Editing an antibody Fv against a transcriptional regulator

The starting design was an antibody Fv that sat against a transcriptional regulator, possibly a single domain of it, using CDR-H3, CDR-L1 and CDR-L3.

Target: MSKPTDEEIIQVLRDHGNCMTYVVTHWLRDNYKGIKTNYVLRRLKKLEVEGKVKRVKSSYAVQICWEVVQ

Starting design: VH: EVQLVQSGAEVKKPGASVKVSCKASGYDFEDYNIHWVRQAPGQGLEWIGGIGPFLDDKKYRQKFQGRVTMTADTSTSTVYMELSSLRSEDTAVYYCARFPQEISPDSNPEDSYVWGQGTLVTVSS VL: DVQVTQSPSSLSASVGDRVTITCRSSQSLVLFENINLLSWYLHKPGKAPQLLIYEASNRASGVPDRFSGSGSGTDFTLTISSLQPEDFATYYCMQILTYPFTFGQGTKVEIK

Predicted starting complex, target first:
């Protein structure tokens, strides 16, 4: 099964604004039917280390919300 | 193996401060917040607050706001909780704990729940 | 803030009894329509709290199958089907959906 690229993950956040991890995964499932939230989370964490995304406040304690670093 | 190992018991006088440490191992320290929970003698469990290792991402229960400070040192994978202006009712066992941070419809978060061994803080004259 | 209220505060029971403890939340604890962020702990003096049940109904690894959790939304139940000597302890429910995290006040289970 193909997997989204990191640029496609960033593009979800550009297109839809700040998203929780599972929401990013939901949007990616339009083109990647089997994609798992855990995979997307691992990529978002790598992008965070690279300074390309950051965490922002979330309504729920058990959800991580992401923003593109402009 | 994921572990949270706390500093040893403390005896303090009223009006002093106490700083308890919680050293994390066996996971990526930056992936989870660390929380503090206490139990005073004859009382229930009470959440004090939590800290994320990134950013100034701290949450304190309102009754501790102004008396509690939580800090994280990513170089040692250690969280600290400092409680100031101690009173006798602050005598308790203090636990650090890790809880799920990211829950999704396709996850099983059982492994996210981890507790430290507890630290007895005694406040007495 | 989400209040979580346990009932009863204490109970006396004999080995072999069925024990039921309830937990009621002031707000729904449901995420994604089917994940209830309510856990149950066993706590004995001198030990860290032991996770029994997570997400309302999932038994943690190593927890005996006499422990079960049920309920959704605001009403939750921990059941011990046949109480054993090691089960005399204080039990807590806890919610982690929103800050501040809150525990029930505890249920002390004592030998009759």

All structures and effects on binding were computed predictions, not measurements. H: and L: mark the binder's heavy and light chains, while unprefixed residues belong to the target. Numbering runs sequentially along each chain, without an antibody scheme.

In CDR-H3, H:E102 hydrogen-bonded to T21, H:I103 paired backbones with V62, and H:D106 formed a salt bridge with R29. The light chain gathered around the target loop from Y60 to Q63 and also reached Y22. Each design below was built on the best one so far, called the incumbent.

Design 1 made the edit L:F32L in CDR-L1, where phenylalanine had rested against Y22. Predicted binding held steady, so the incumbent stayed. Leucine met the same tyrosine, suggesting that this contact did not require an aromatic partner.

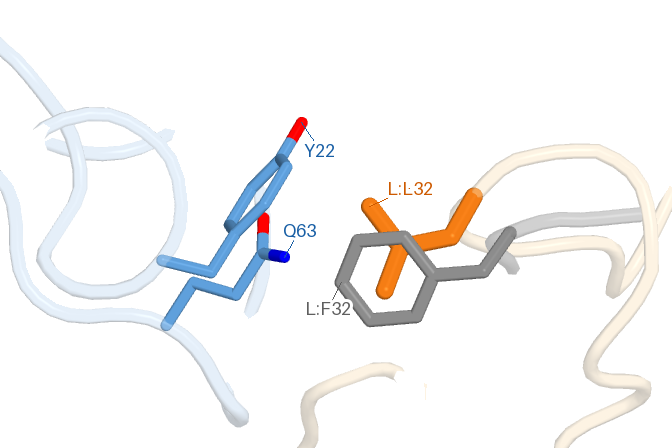
L:F32L near Y22 and Q63, with the old side chain gray, the new one orange and target residues blue. Here and below, any dashes link polar atoms that lie close in one sampled model; the description keeps to bonds found in a majority of the models.

Design 2 tried H:E102F, replacing a glutamate that hydrogen-bonded to T21 and the I64 backbone and lay against L41 and I64. Its modelled binding resembled the incumbent's, and it was not kept. Phenylalanine leaned on T37 and N38 instead, and H:P105 gained contact with Y22. The new packing may have offset the lost hydrogen bonds.

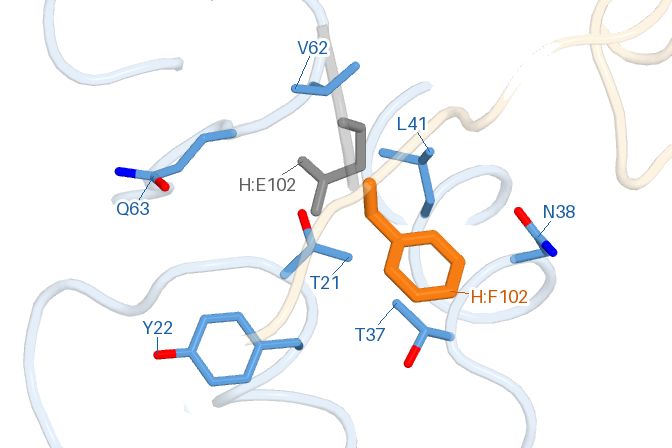
H:E102F among T21, T37, N38 and L41.

Design 3 introduced L:T98V in CDR-L3, where threonine had touched Y60. The edit was predicted to tighten binding, and this became the incumbent. Valine only grazed S59, Y60 and A61, so the contacts did not explain the benefit of trading a hydroxyl for a methyl.

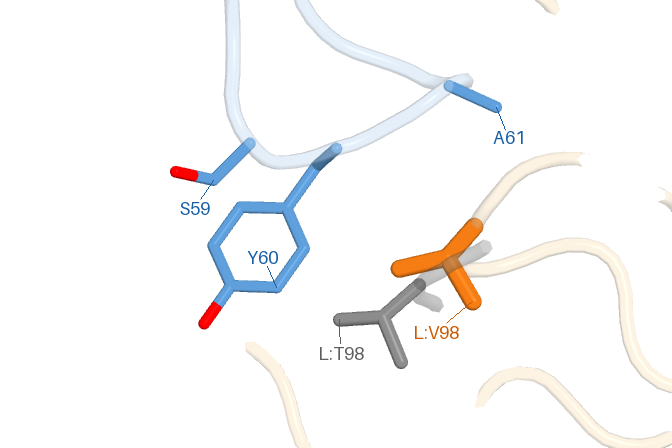
L:T98V beside S59, Y60 and A61.

Design 4 combined H:F54L in CDR-H2 with H:Q101E in CDR-H3. The phenylalanine had covered K45, E48 and V49 on a target helix, while the glutamine had only brushed K45 and the stretch from A61 to I64. The computed consequence was a gain in binding, and both edits were carried forward. Leucine retained V49, glutamate formed a salt bridge with K45, and H:D31 reached R42. Pairing an acid with the lysine plausibly helped, although the two edits were not separated here.

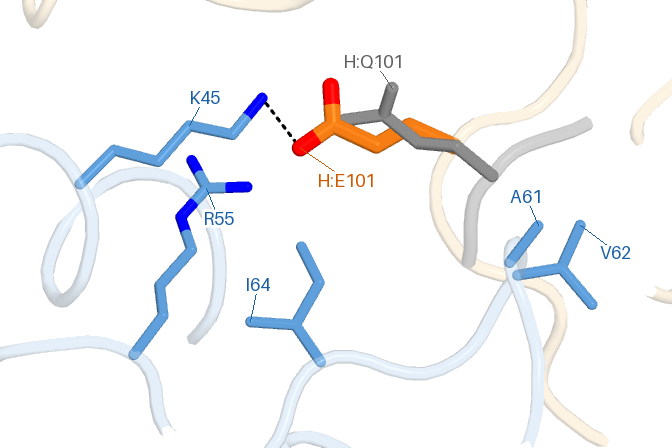
H:Q101E with K45, R55 and I64.

Design 5 made L:L97I in CDR-L3, where leucine lay against Y60 and shared a backbone hydrogen bond with A61. Set against the incumbent, it was an equivalent binder in the model and was dropped. Isoleucine preserved both interactions, as might be expected of a similar side chain, although L:V98 lost contact with Y60.

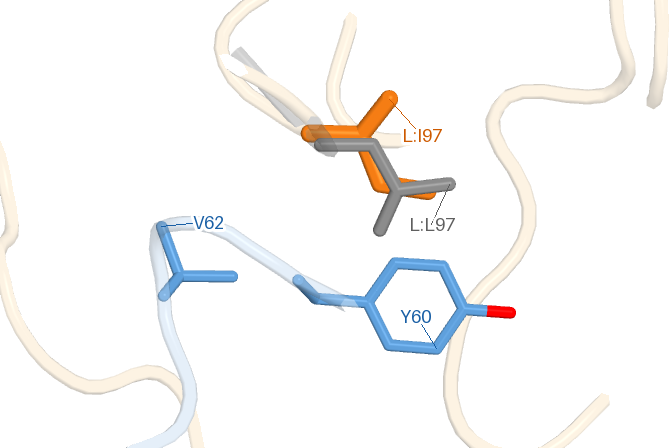
L:L97I next to Y60 and V62.

Design 6 brought together H:G52D and H:L55T in CDR-H2 and H:D106W in CDR-H3. The glycine had lacked a consistent partner, the leucine had touched E48, and the aspartate had bonded to R29 and T37. Predicted binding improved, and all three edits joined the incumbent.

H:D52 formed salt bridges with K45 and R55, H:T55 settled against K45 and V49, and H:W106 lay on Y22. Nearby, H:D28 gained a salt bridge to R42 while H:E30 lost one to K46. Another acid facing basic residues and a broad ring against tyrosine both made chemical sense, but this design could not apportion the credit.

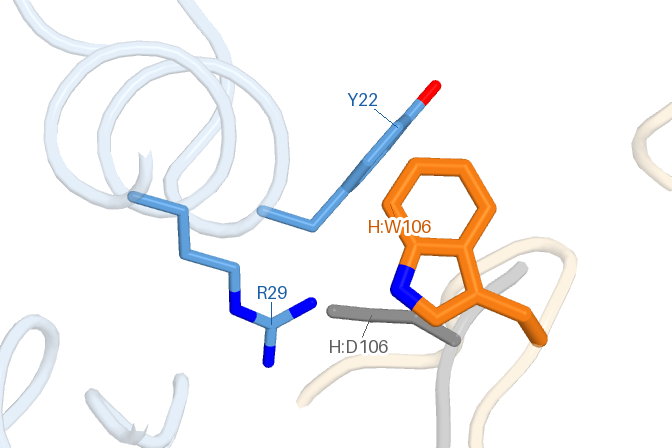
H:D106W with Y22 and R29, the old binder overlaid on the new pose.

Design 7 tried H:P105M, removing a CDR-H3 proline that sat against Y22. Its computed binding trailed that of the incumbent, which stayed. Methionine found no stable partner, H:S104 left Y22, and H:I103 lost its backbone pairing with V62. Proline restricts the backbone, so it may have held the loop in a shape that supported those neighbours.

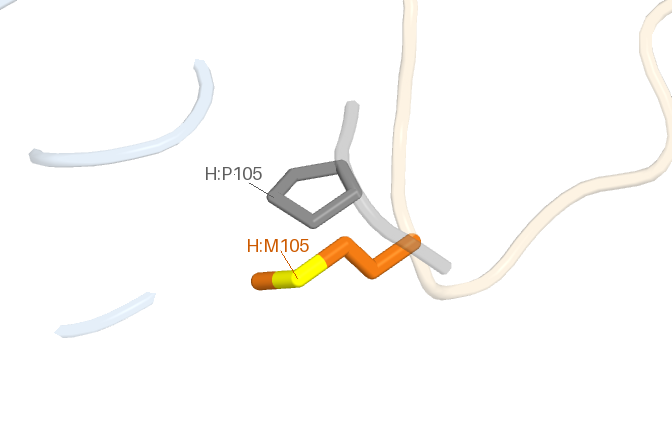
H:P105M, with the old binder overlaid on the new pose and no target residue close enough to draw.

Design 8 restored the original leucine through H:T55L, where threonine had contacted K45 and V49. The binder was expected to hold far less tightly, so threonine remained. Leucine touched only K45, H:D52 lost its bridge to R55, and the backbone bond between H:I103 and V62 disappeared. This single edit showed that H:T55 mattered in this setting, perhaps because a larger side chain shifted how the Fv sat against the helix.

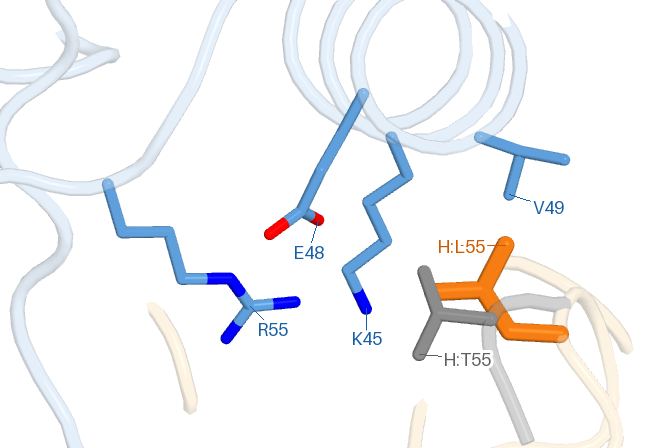
H:T55L facing K45, E48, V49 and R55.

Design 9 introduced H:N33P in CDR-H1, where asparagine had only skimmed K45. The result was a predicted gain in binding and a new incumbent. Proline made just as little contact, while H:E101 gained packing against I64 and H:D52 lost its R55 bridge. These changes offered no clear explanation, though proline may have steadied the loop.

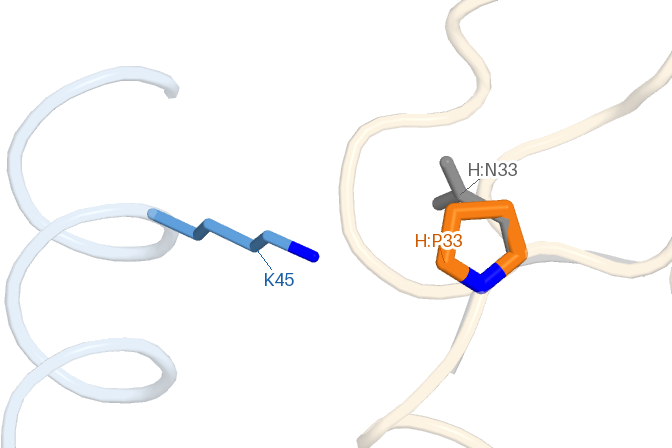
H:N33P near K45.

Design 10 combined H:D28W, H:T55W and L:V30Y. The CDR-H1 aspartate had paired with R42, the threonine had met K45 and V49, and the CDR-L1 valine had made no lasting contact. Compared with the incumbent, this was a far weaker binder in the model and was discarded. H:W28 lay against R42 without the charge pairing, H:W55 engaged E48 and V49, and L:Y30 remained unengaged. H:D52 also lost its K45 bridge. Lost salt bridges and added bulk beside the helix could both have contributed.

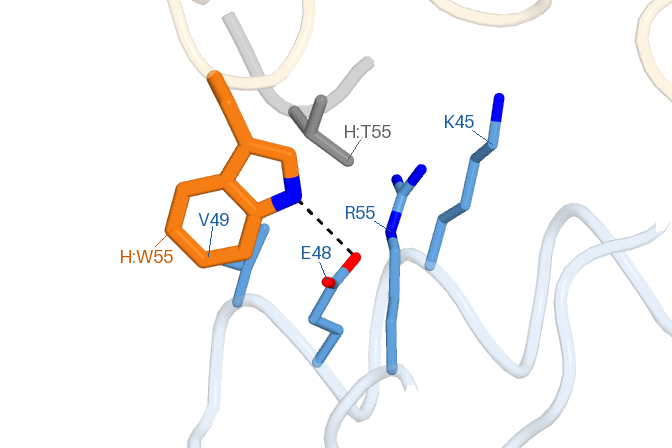
H:T55W alongside K45, E48, V49 and R55.

Design 11 made H:P105V, again replacing the proline against Y22. Predicted binding deteriorated sharply, and proline was retained. Valine had no steady contact, and H:E102 lost its hold on Y22, I64 and the T21 backbone. As with methionine, the disruption spread to neighbours, suggesting that hydrophobicity could not substitute for proline's geometry.

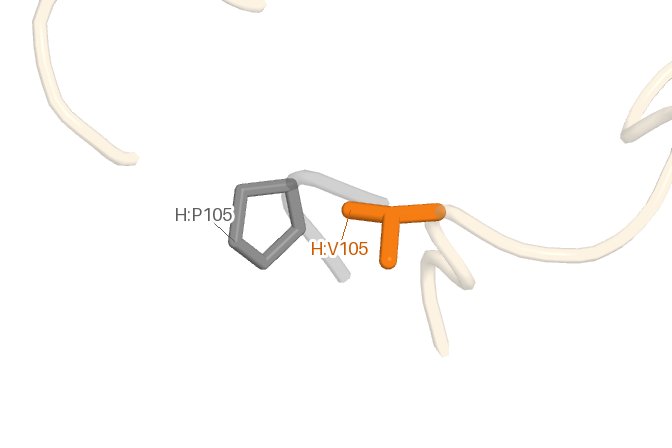
H:P105V, with the old binder superimposed on the new pose and no target residue within drawing range.

Design 12 paired H:D31E in CDR-H1 with H:T55W. The aspartate had formed a salt bridge with R42, and the threonine had rested on K45 and V49. Modelled binding fell far behind the incumbent's, and neither edit was kept. The longer acid touched N38 instead of R42, while tryptophan lay on E48 and V49. This fitted a preference for a small residue at H:55, although the lost bridge might also have been responsible.

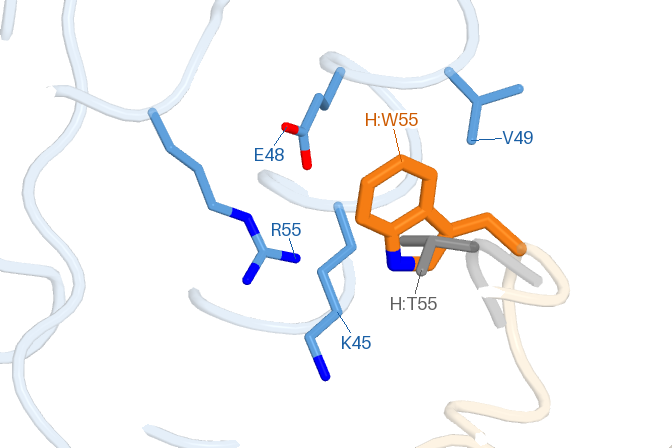
H:T55W with K45, E48, V49 and R55 around it.

Design 13 tried H:E101V, removing the glutamate that bridged to K45 and touched I64. The edit was predicted to loosen binding and was set aside. Valine contacted L41 instead, and neighbouring H:E102 lost contacts with Y22, I64 and the T21 backbone. The glutamate's charge and reach probably both counted, consistent with design 4.

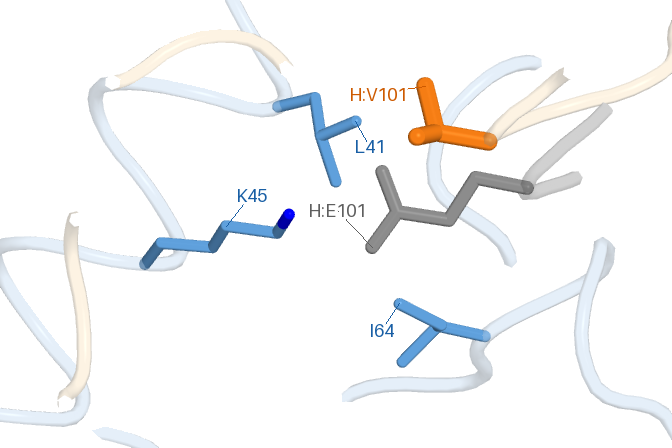
H:E101V near L41, K45 and I64.

Design 14 combined H:D52Y, H:L54D and L:V98S. The aspartate had paired with K45, the leucine had spanned R42, K45 and K46, and the valine had touched Y60. The computed effect was a large loss of binding, leaving the incumbent in place. The complex could not be modelled reliably, so no new contacts could be read and no single edit blamed.

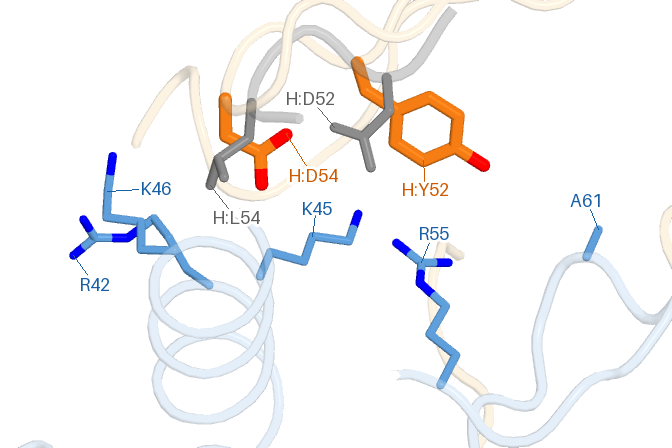
H:L54D and H:D52Y with R42, K45, K46 and R55.

Design 15 restored two starting residues through H:D52G and H:W106D, replacing the acid paired with K45 and the tryptophan against Y22. It was a weaker predicted binder than the incumbent and was not adopted. Glycine made no steady contact, H:D106 recovered R29 and T37, and H:L54 shifted from R42 and K46 to V49. At least one of the replaced residues evidently helped, but the pair did not reveal which.

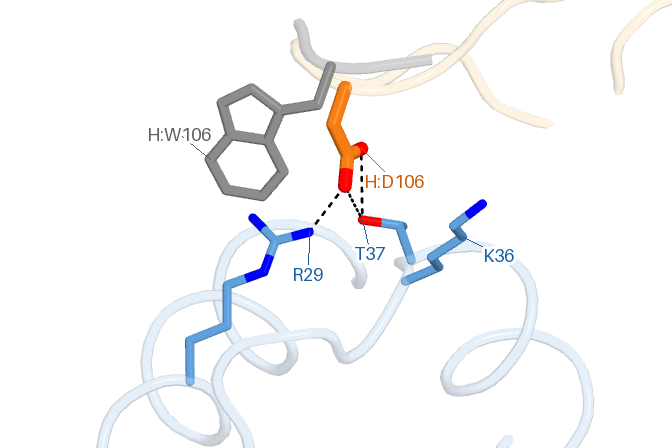
H:W106D with R29, K36 and T37, the old binder overlaid on the new pose.

The overall best was design 9, predicted to bind far better than the start and modelled with a confident interface. It carried H:N33P, H:G52D, H:F54L, H:L55T, H:Q101E, H:D106W and L:T98V.

Final design: VH: EVQLVQSGAEVKKPGASVKVSCKASGYDFEDYPIHWVRQAPGQGLEWIGGIDPLTDDKKYRQKFQGRVTMTADTSTSTVYMELSSLRSEDTAVYYCARFPEEISPWSNPEDSYVWGQGTLVTVSS VL: DVQVTQSPSSLSASVGDRVTITCRSSQSLVLFENINLLSWYLHKPGKAPQLLIYEASNRASGVPDRFSGSGSGTDFTLTISSLQPEDFATYYCMQILVYPFTFGQGTKVEIK

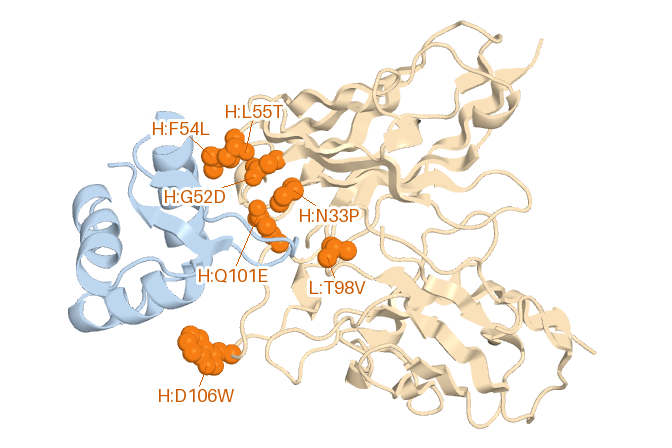
The whole final complex, with the target pale blue, the binder pale orange and side chains that differ from the start as orange spheres.

The predictions favored acids facing the target's basic helix: H:D28 and H:D31 at R42, H:E30 at K46, and H:D52 and H:E101 at K45. Of these, only H:E101 was tested alone. Beside them, the favored design had hydrophobic H:L54, compact H:T55 and proline at H:33. In CDR-H3, it placed H:P105 and aromatic H:W106 against Y22, with H:I103 pairing backbones with V62. The light chain covered Y60 and A61 with nonpolar and aromatic side chains, valine being preferred to threonine at L:98.

The model tolerated leucine at L:32, isoleucine at L:97 and phenylalanine at H:102 without benefit. It argued against replacing H:P105, enlarging H:T55 or giving up the acids that met K45.